Researcher: The target is the DNA-directed RNA polymerase subunit alpha from Paraburkholderia, possibly just one domain of it: MNATPVEVVADSDAVEVLGLHCRITNRLRAASIFCVGDLCRTTARDLMKLPGFGTKSLHEVEAALQRAGRSLRAEEQRS

The starting design is an 81-residue minibinder: SSKENEKLLKKIEKVIEKVKSKKIRRKAEEAAKVFRKHLNHPAVSETLRAFDKNAKKIKEPEAQAEFIAALYKRIKKAIEQ

A model of the two together, with the target as the first chain:
């Protein structure tokens, strides 16, 4: 085991572990996205539909997920 | 351990007591009742630890209770079968 800087983030962890600005976290909670796993099942398109959620917020979420070894759901995916 | 799981569940129950919204409280209470009924189930033990790991980062009791309900939803199928 060597990659200590890469944090291990579980699907059951709260989105708060991603270190996002509270403005972004509040928007995720308003959309009933409470766990990292919920966020990973969400597409960028769906996030952009949220009120007050623009491209800057999207990029911050994407960067935070990438640091955690995760990503949003790919576009054109089902379920 | 069972004793540790009991301790963690009591923390959840105390969070629920602080929740003002009746709708949110009822969802979290449902989760807590199931957790207590299946206290030693591995999925419940893991879920109690997930709450404990994350609770400090979630500041408000209503947000903590919504997180509790979300955790229950993730394991509901596993413990009801």
């Amino acid at each position: 085991m060597n990659a200590t800087p890469v944090e291990v983030v579980a699907d059951s962890d709260a989105v708060e572990v991603l270190g996002l600005h509270c403005r972004i976290t509040n928007r995720l909670r308003a959309a009933s996205i409470f766990c990292v796993g919920d966020l990973c099942r969400t597409t960028a398109r769906d996030l952009m539909k949220l009120p007050g959620f623009g491209t800057k917020s999207l990029h911050e979420v994407e960067a935070a997920l990438q640091r955690a070894g995760r990503s949003l759901r790919a576009e054109e995916q089902r379920s | 351990s069972s004793k540790e799981n009991e301790k963690l569940l009591k923390k959840i129950e105390k969070v629920i007591e602080k929740v003002k919204s009746k709708k949110i409280r009822r969802k979290a209470e449902e989760a807590a009742k199931v957790f207590r009924k299946h206290l030693n189930h591995p999925a419940v033990s893991e879920t109690l630890r997930a709450f404990d790991k994350n609770a400090k980062k979630i500041k408000e009791p209503e947000a903590q209770a919504e997180f509790i309900a979300a955790l229950y939803k993730r394991i509901k199928k596993a413990i009801e079968q």

Where do they meet?

Modeller: Binder helices 3 and 4 lie against the target's Asp11–Ala14 loop and its surroundings. From helix 3, Lys53 and Asn54 engage target Asp13, while Lys57 and Ile58 reach target Glu16. From helix 4, Phe67, Leu71 and Arg74 touch the loop, Glu66 and Ala70 meet target Phe34, and Ala63 meets target Arg29. All structures and effects on binding here come from computation, not experiment. Each mutant is compared with its parent, the best binder design so far.

Researcher: Would the binder bind better or worse after Phe67→Asn?

Modeller: Far worse, by prediction. The phenyl ring rests against target Asp13, Ala14 and Cys35, and the mutant has no reliable pose. Small, polar asparagine probably cannot fill that space.

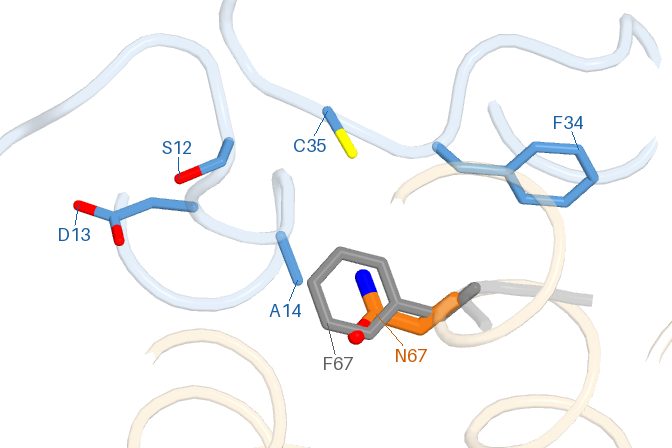
Phe67→Asn near target Asp13, Ala14 and Cys35, with the old side chain gray, the new one orange and target residues blue. Here and below, any dashes link polar atoms that lie close in one sampled model; the text counts only contacts that most of the models share.

Researcher: How does Lys53→Pro alter recognition of the target?

Modeller: Predicted recognition worsens sharply. Lys53 forms a salt bridge with target Asp13. Proline removes the charge and probably distorts helix 3, and the binder's placement becomes uncertain.

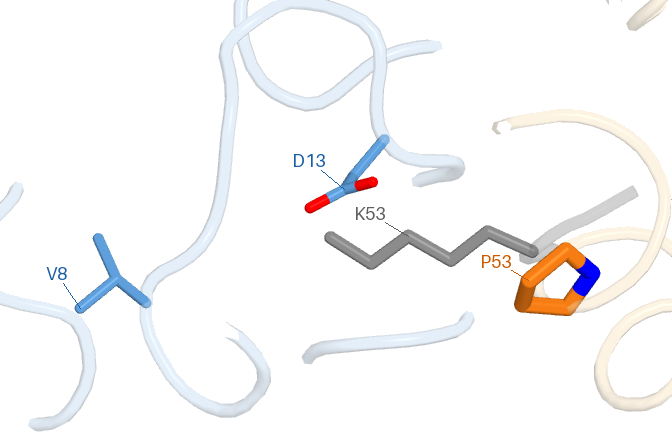
Lys53→Pro beside target Val8 and Asp13.

Researcher: With Lys53→Asn and Glu66→Leu, does the binder become less sticky?

Modeller: Yes, it is expected to be much less sticky. The parent's residues meet target Asp13 and Phe34, respectively. Losing the salt bridge is a plausible cause, but no dependable complex emerges, and the two effects cannot be separated.

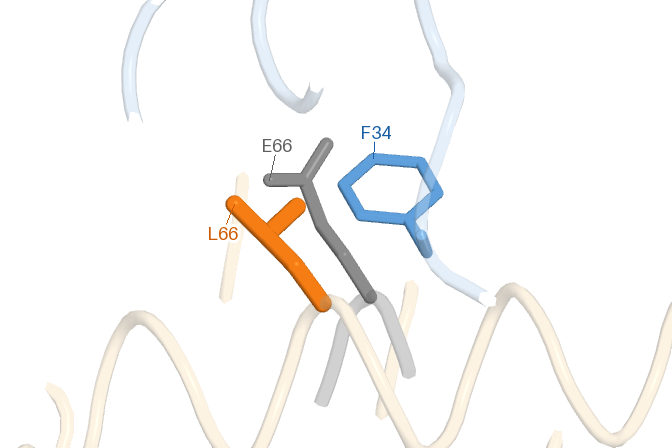
Glu66→Leu beside target Phe34.

Researcher: Would Asn54→Gln make a stronger or weaker binder?

Modeller: A much weaker one, as modelled. Asn54 hydrogen-bonds to target Asp13 and the backbone of Ala14. Glutamine keeps the amide but yields no convincing pose, suggesting that these bonds depend on exact reach.

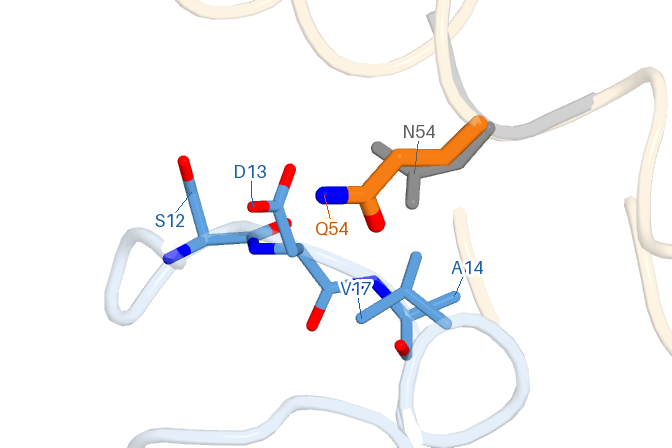
Asn54→Gln laid onto the parent's pose, near target Asp13 and Ala14.

Researcher: Is binding better or worse with Lys53→Arg and Glu66→Gln?

Modeller: Better, in the prediction, so this mutant becomes the parent. Arg53 keeps the salt bridge to target Asp13 and adds a hydrogen bond to Ser12, as its broad guanidinium group allows. Gln66 lies against target Phe34, like the glutamate. Either mutation, or both, could supply the gain.

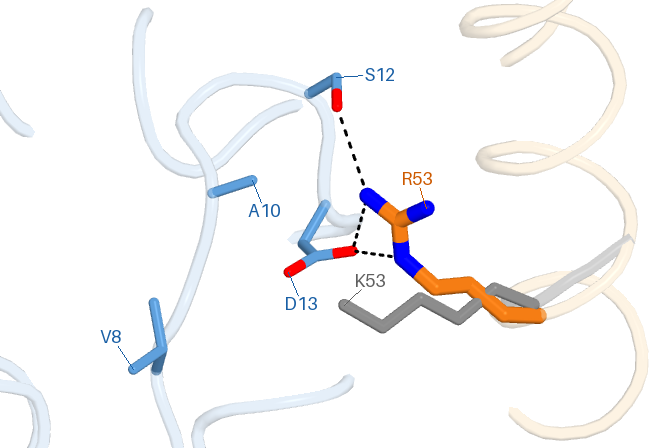
Lys53→Arg near target Ser12 and Asp13.

Researcher: What do Ile58→Leu and Phe67→Pro do to recognition?

Modeller: Computed recognition is far poorer. Ile58 fits against target Ala14 and Glu16, and Phe67 covers the loop, but the mutant cannot be placed reliably. Proline removes the ring and may disrupt helix 4, though the leucine could also contribute.

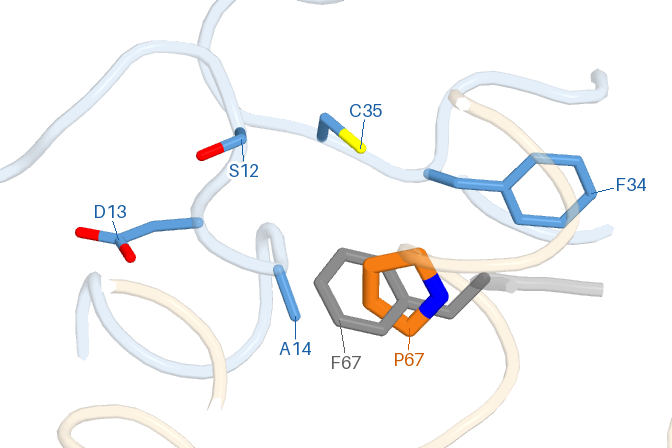
Phe67→Pro near target Asp13, Ala14 and Cys35.

Researcher: Does Ala50→Lys make the binder less sticky?

Modeller: Yes, less sticky by prediction. Ala50, on helix 3, only grazes target Ser12. Lysine hydrogen-bonds to that serine and forms a salt bridge with target Asp13, but binder Arg53 loses those same interactions, and Asn54 loses its packing against Asp13. The lysine seems to compete with its neighbours for partners.

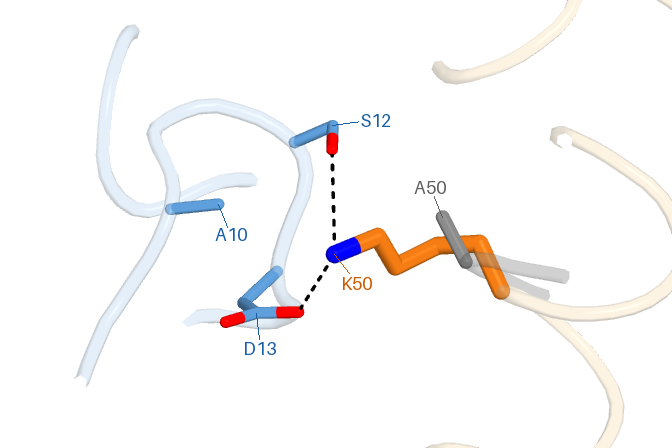
Ala50→Lys near target Ala10, Ser12 and Asp13.

Researcher: Would you call the binder stronger or weaker with Lys57→Asn and Leu71→Arg?

Modeller: Far weaker, as computed. In the parent, Lys57 touches target Val17 and Leu71 touches target Ser12. Shortening one and putting a bulky charge at the other may spoil both contacts, but there is no trustworthy pose to show it.

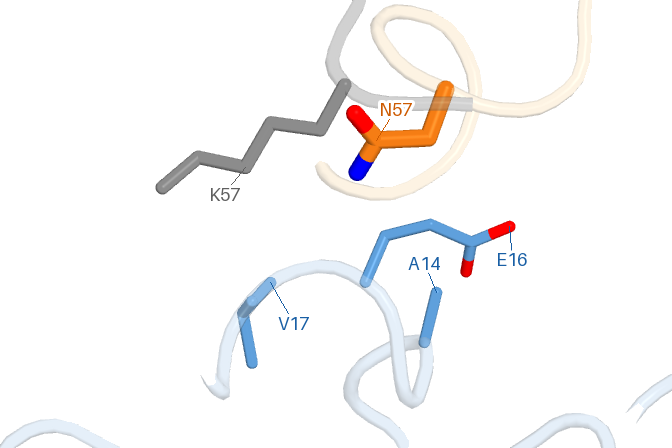
Lys57→Asn near target Ala14, Glu16 and Val17.

Researcher: Would it bind better or worse after Leu71→Val and Arg74→His?

Modeller: Predicted binding is much worse. Leu71 reaches target Ser12, and Arg74 reaches target Asp11 and Cys35. Both replacements are shorter and may fall short of the target, although the mutant's arrangement is too uncertain to tell.

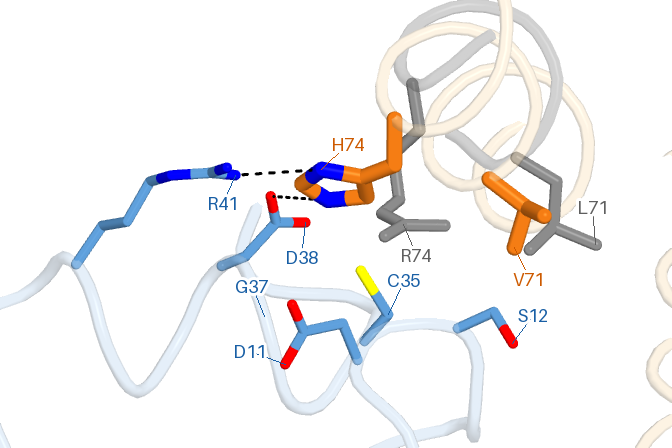
Leu71→Val and Arg74→His near target Asp11, Ser12 and Cys35.

Researcher: How does recognition change with Lys57→Ile and Ile58→Trp?

Modeller: It worsens in the model. Position 57 trades target Val17 for Glu16, while Trp58 keeps the contacts with target Ala14 and Glu16 and adds a hydrogen bond to the latter. Binder Ala50 settles against target Ser12, but binder Ala63 leaves target Arg29. Perhaps the pair shifts the fit at a cost the new bond cannot repay.

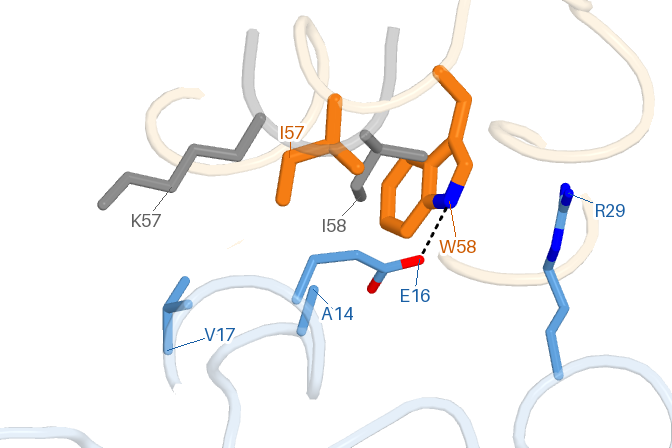
Lys57→Ile and Ile58→Trp near target Ala14, Glu16, Val17 and Arg29.

Researcher: Is the Asn54→Lys mutant less sticky?

Modeller: Yes, it is predicted to be far less sticky. A positive charge might seem suited to target Asp13, yet no credible complex results. Long, flexible lysine probably cannot reproduce asparagine's close hydrogen bonds to the loop.

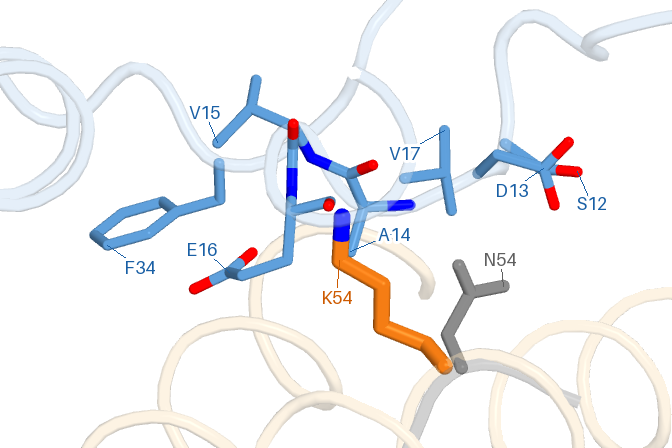
Asn54→Lys laid onto the parent's pose, near target Asp13, Ala14 and Glu16.

Researcher: Does Phe67→Tyr give a stronger or weaker binder?

Modeller: Stronger, by prediction, and it becomes the parent. The ring still rests on target Asp13, Ala14 and Cys35, and tyrosine adds hydrogen bonds to the backbone of target Ser12 and Ala14. Binder Arg53 loses its bond to Ser12, but the new hydroxyl apparently more than compensates.

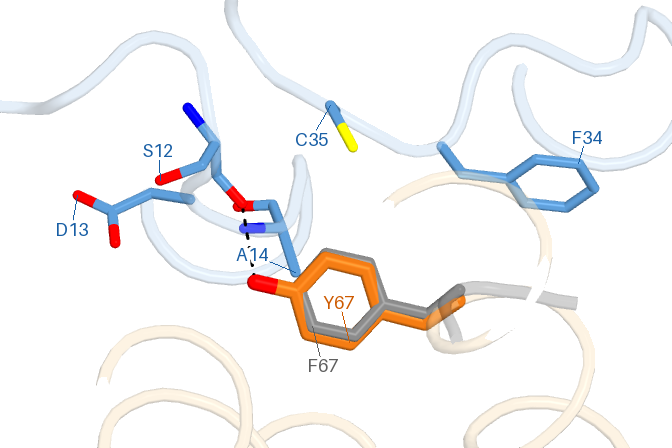
Phe67→Tyr near target Ser12, Asp13, Ala14 and Cys35.

Researcher: Would binding be better or worse after Tyr67→Arg?

Modeller: Far worse, as modelled, with no well-defined pose. Arginine can donate hydrogen bonds, but it probably cannot replace a rigid ring that both covers the target loop and positions a hydroxyl at its backbone.

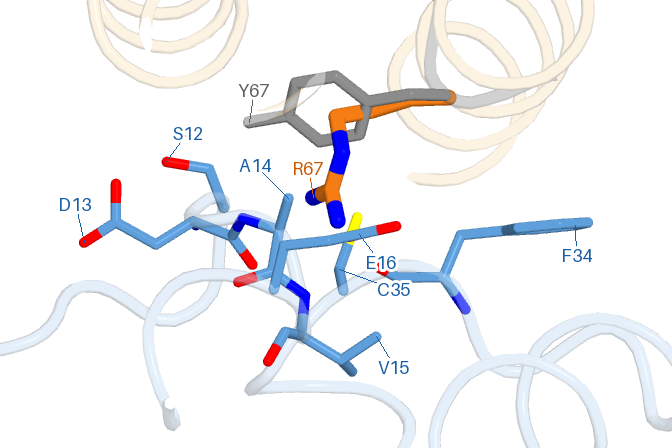
Tyr67→Arg laid onto the parent's pose, near target Ser12, Asp13, Ala14 and Cys35.

Researcher: How do Glu46→Asp and Asn54→Glu affect recognition?

Modeller: Predicted recognition falls steeply, and the docking is unresolved. Glu46, on helix 3, only brushes target Ser12, whereas Glu54 would bring a negative charge beside target Asp13. The earlier mutations make position 54 the likelier cause, though this pair does not isolate it.

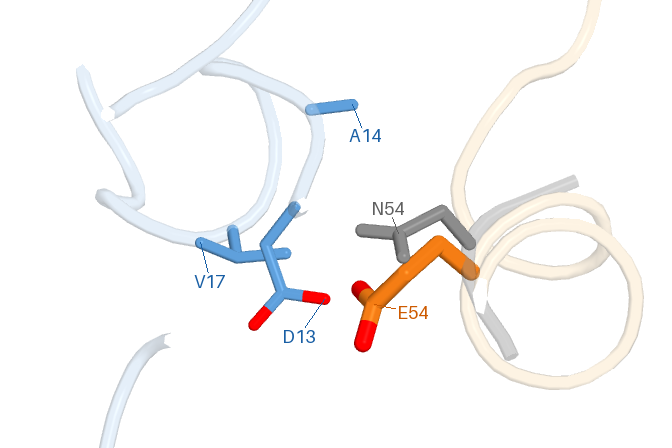
Asn54→Glu laid onto the parent's pose, near target Asp13, Ala14 and Val17.

Researcher: Does the binder lose stickiness with Ile58→Asn?

Modeller: Yes, the expected loss is large. Isoleucine sits against target Ala14 and Glu16. The mutant adopts a different pose, with Asn58 hydrogen-bonding to target His21 and the backbone of Gly19. Nonpolar packing here may help hold the original arrangement.

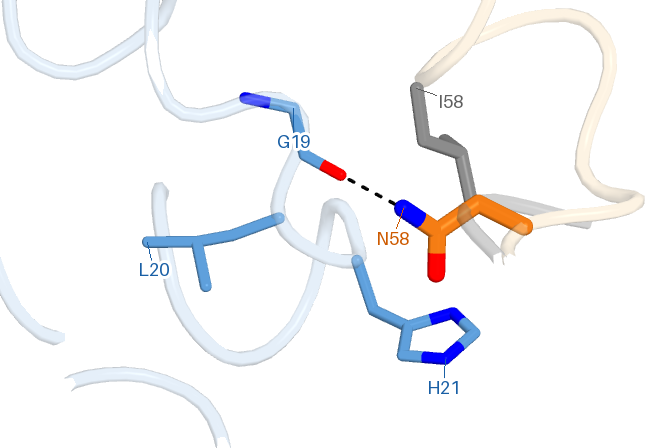
Ile58→Asn with the parent laid onto the mutant's pose, near target Gly19, Leu20 and His21.

Researcher: Stronger or weaker with Ala63→Asn and Tyr67→Asn?

Modeller: Much weaker, by prediction, with no reliable placement. Ala63 only skims target Arg29 in this parent, while Tyr67 supplies both packing and backbone bonds. Losing the ring probably matters most, since asparagine at 67 also fares badly alone.

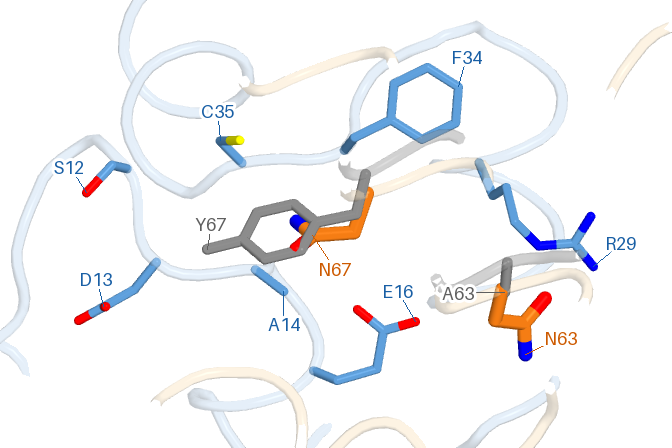
Ala63→Asn and Tyr67→Asn near target Ala14, Arg29 and Cys35.

Researcher: Would the binder bind better or worse after Ala50→Gln?

Modeller: Neither; predicted binding is similar, so the parent stays. Glutamine hydrogen-bonds to target Ser12 and Asp13, and binder Gln66 gains contact with target Arg29. However, binder Arg53 and Arg74 lose salt bridges to target Asp13 and Asp11, respectively. Gains and losses seem to cancel.

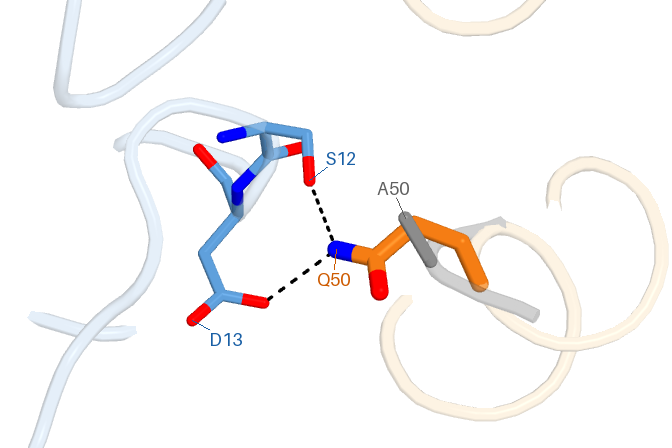
Ala50→Gln beside target Ser12 and Asp13.

Researcher: How does Lys57→Arg alter recognition?

Modeller: Computed recognition is essentially unchanged, and lysine stays. Both long, positive side chains lie along target Glu16 and Val17, so they appear to do the same job.

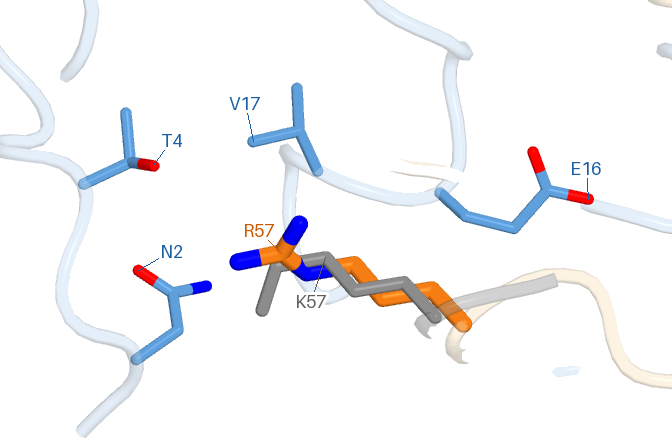
Lys57→Arg near target Glu16 and Val17.

Researcher: With Ala50→Val, does the binder become less sticky?

Modeller: No, it is predicted to be stickier, and the mutation is kept. Valine turns a glancing contact with target Ser12 into real packing. Unlike lysine or glutamine here, it leaves binder Arg53 paired with target Asp13, which may explain the advantage.

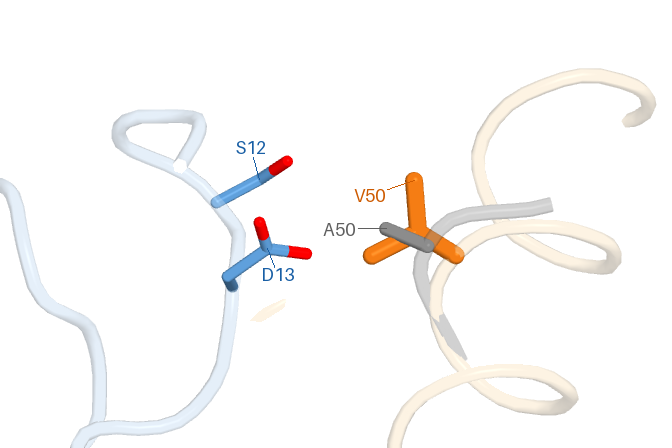
Ala50→Val beside target Ser12 and Asp13.

Researcher: Which design comes out best overall?

Modeller: The one carrying Ala50→Val, Lys53→Arg, Glu66→Gln and Phe67→Tyr. It has a confidently modelled interface and is predicted to bind far better than the starting design.

Its sequence is: SSKENEKLLKKIEKVIEKVKSKKIRRKAEEAAKVFRKHLNHPAVSETLRVFDRNAKKIKEPEAQAQYIAALYKRIKKAIEQ

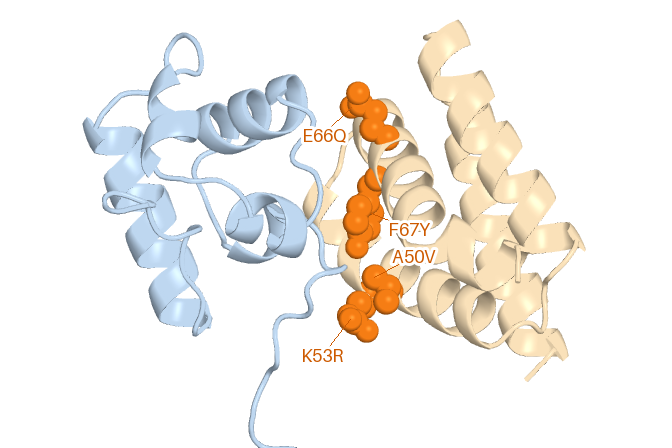
The whole final complex, with the target pale blue, the binder pale orange and the side chains that differ from the start as orange spheres.

Researcher: So what does this target want from a binder?

Modeller: The predictions favor a close fit to the target's Ser12–Ala14 stretch. On the binder, that means asparagine at 54 for short-range hydrogen bonds and an aromatic ring at 67, preferably tyrosine, which also bonds to the loop's backbone. They favor a positive residue at 53 facing target Asp13, a small nonpolar one such as valine at 50, and isoleucine at 58. Lysine and arginine serve equally at 57. Gln66, Leu71 and Arg74 belong to the favored interface too, but their individual worth is unclear because they change only alongside other residues.

The predictions argue against lengthening residue 54, removing the ring at 67, putting a small polar residue at 58, or placing proline in the contacting helices. They also give no advantage to long polar side chains at 50, whose new bonds come at the expense of existing salt bridges.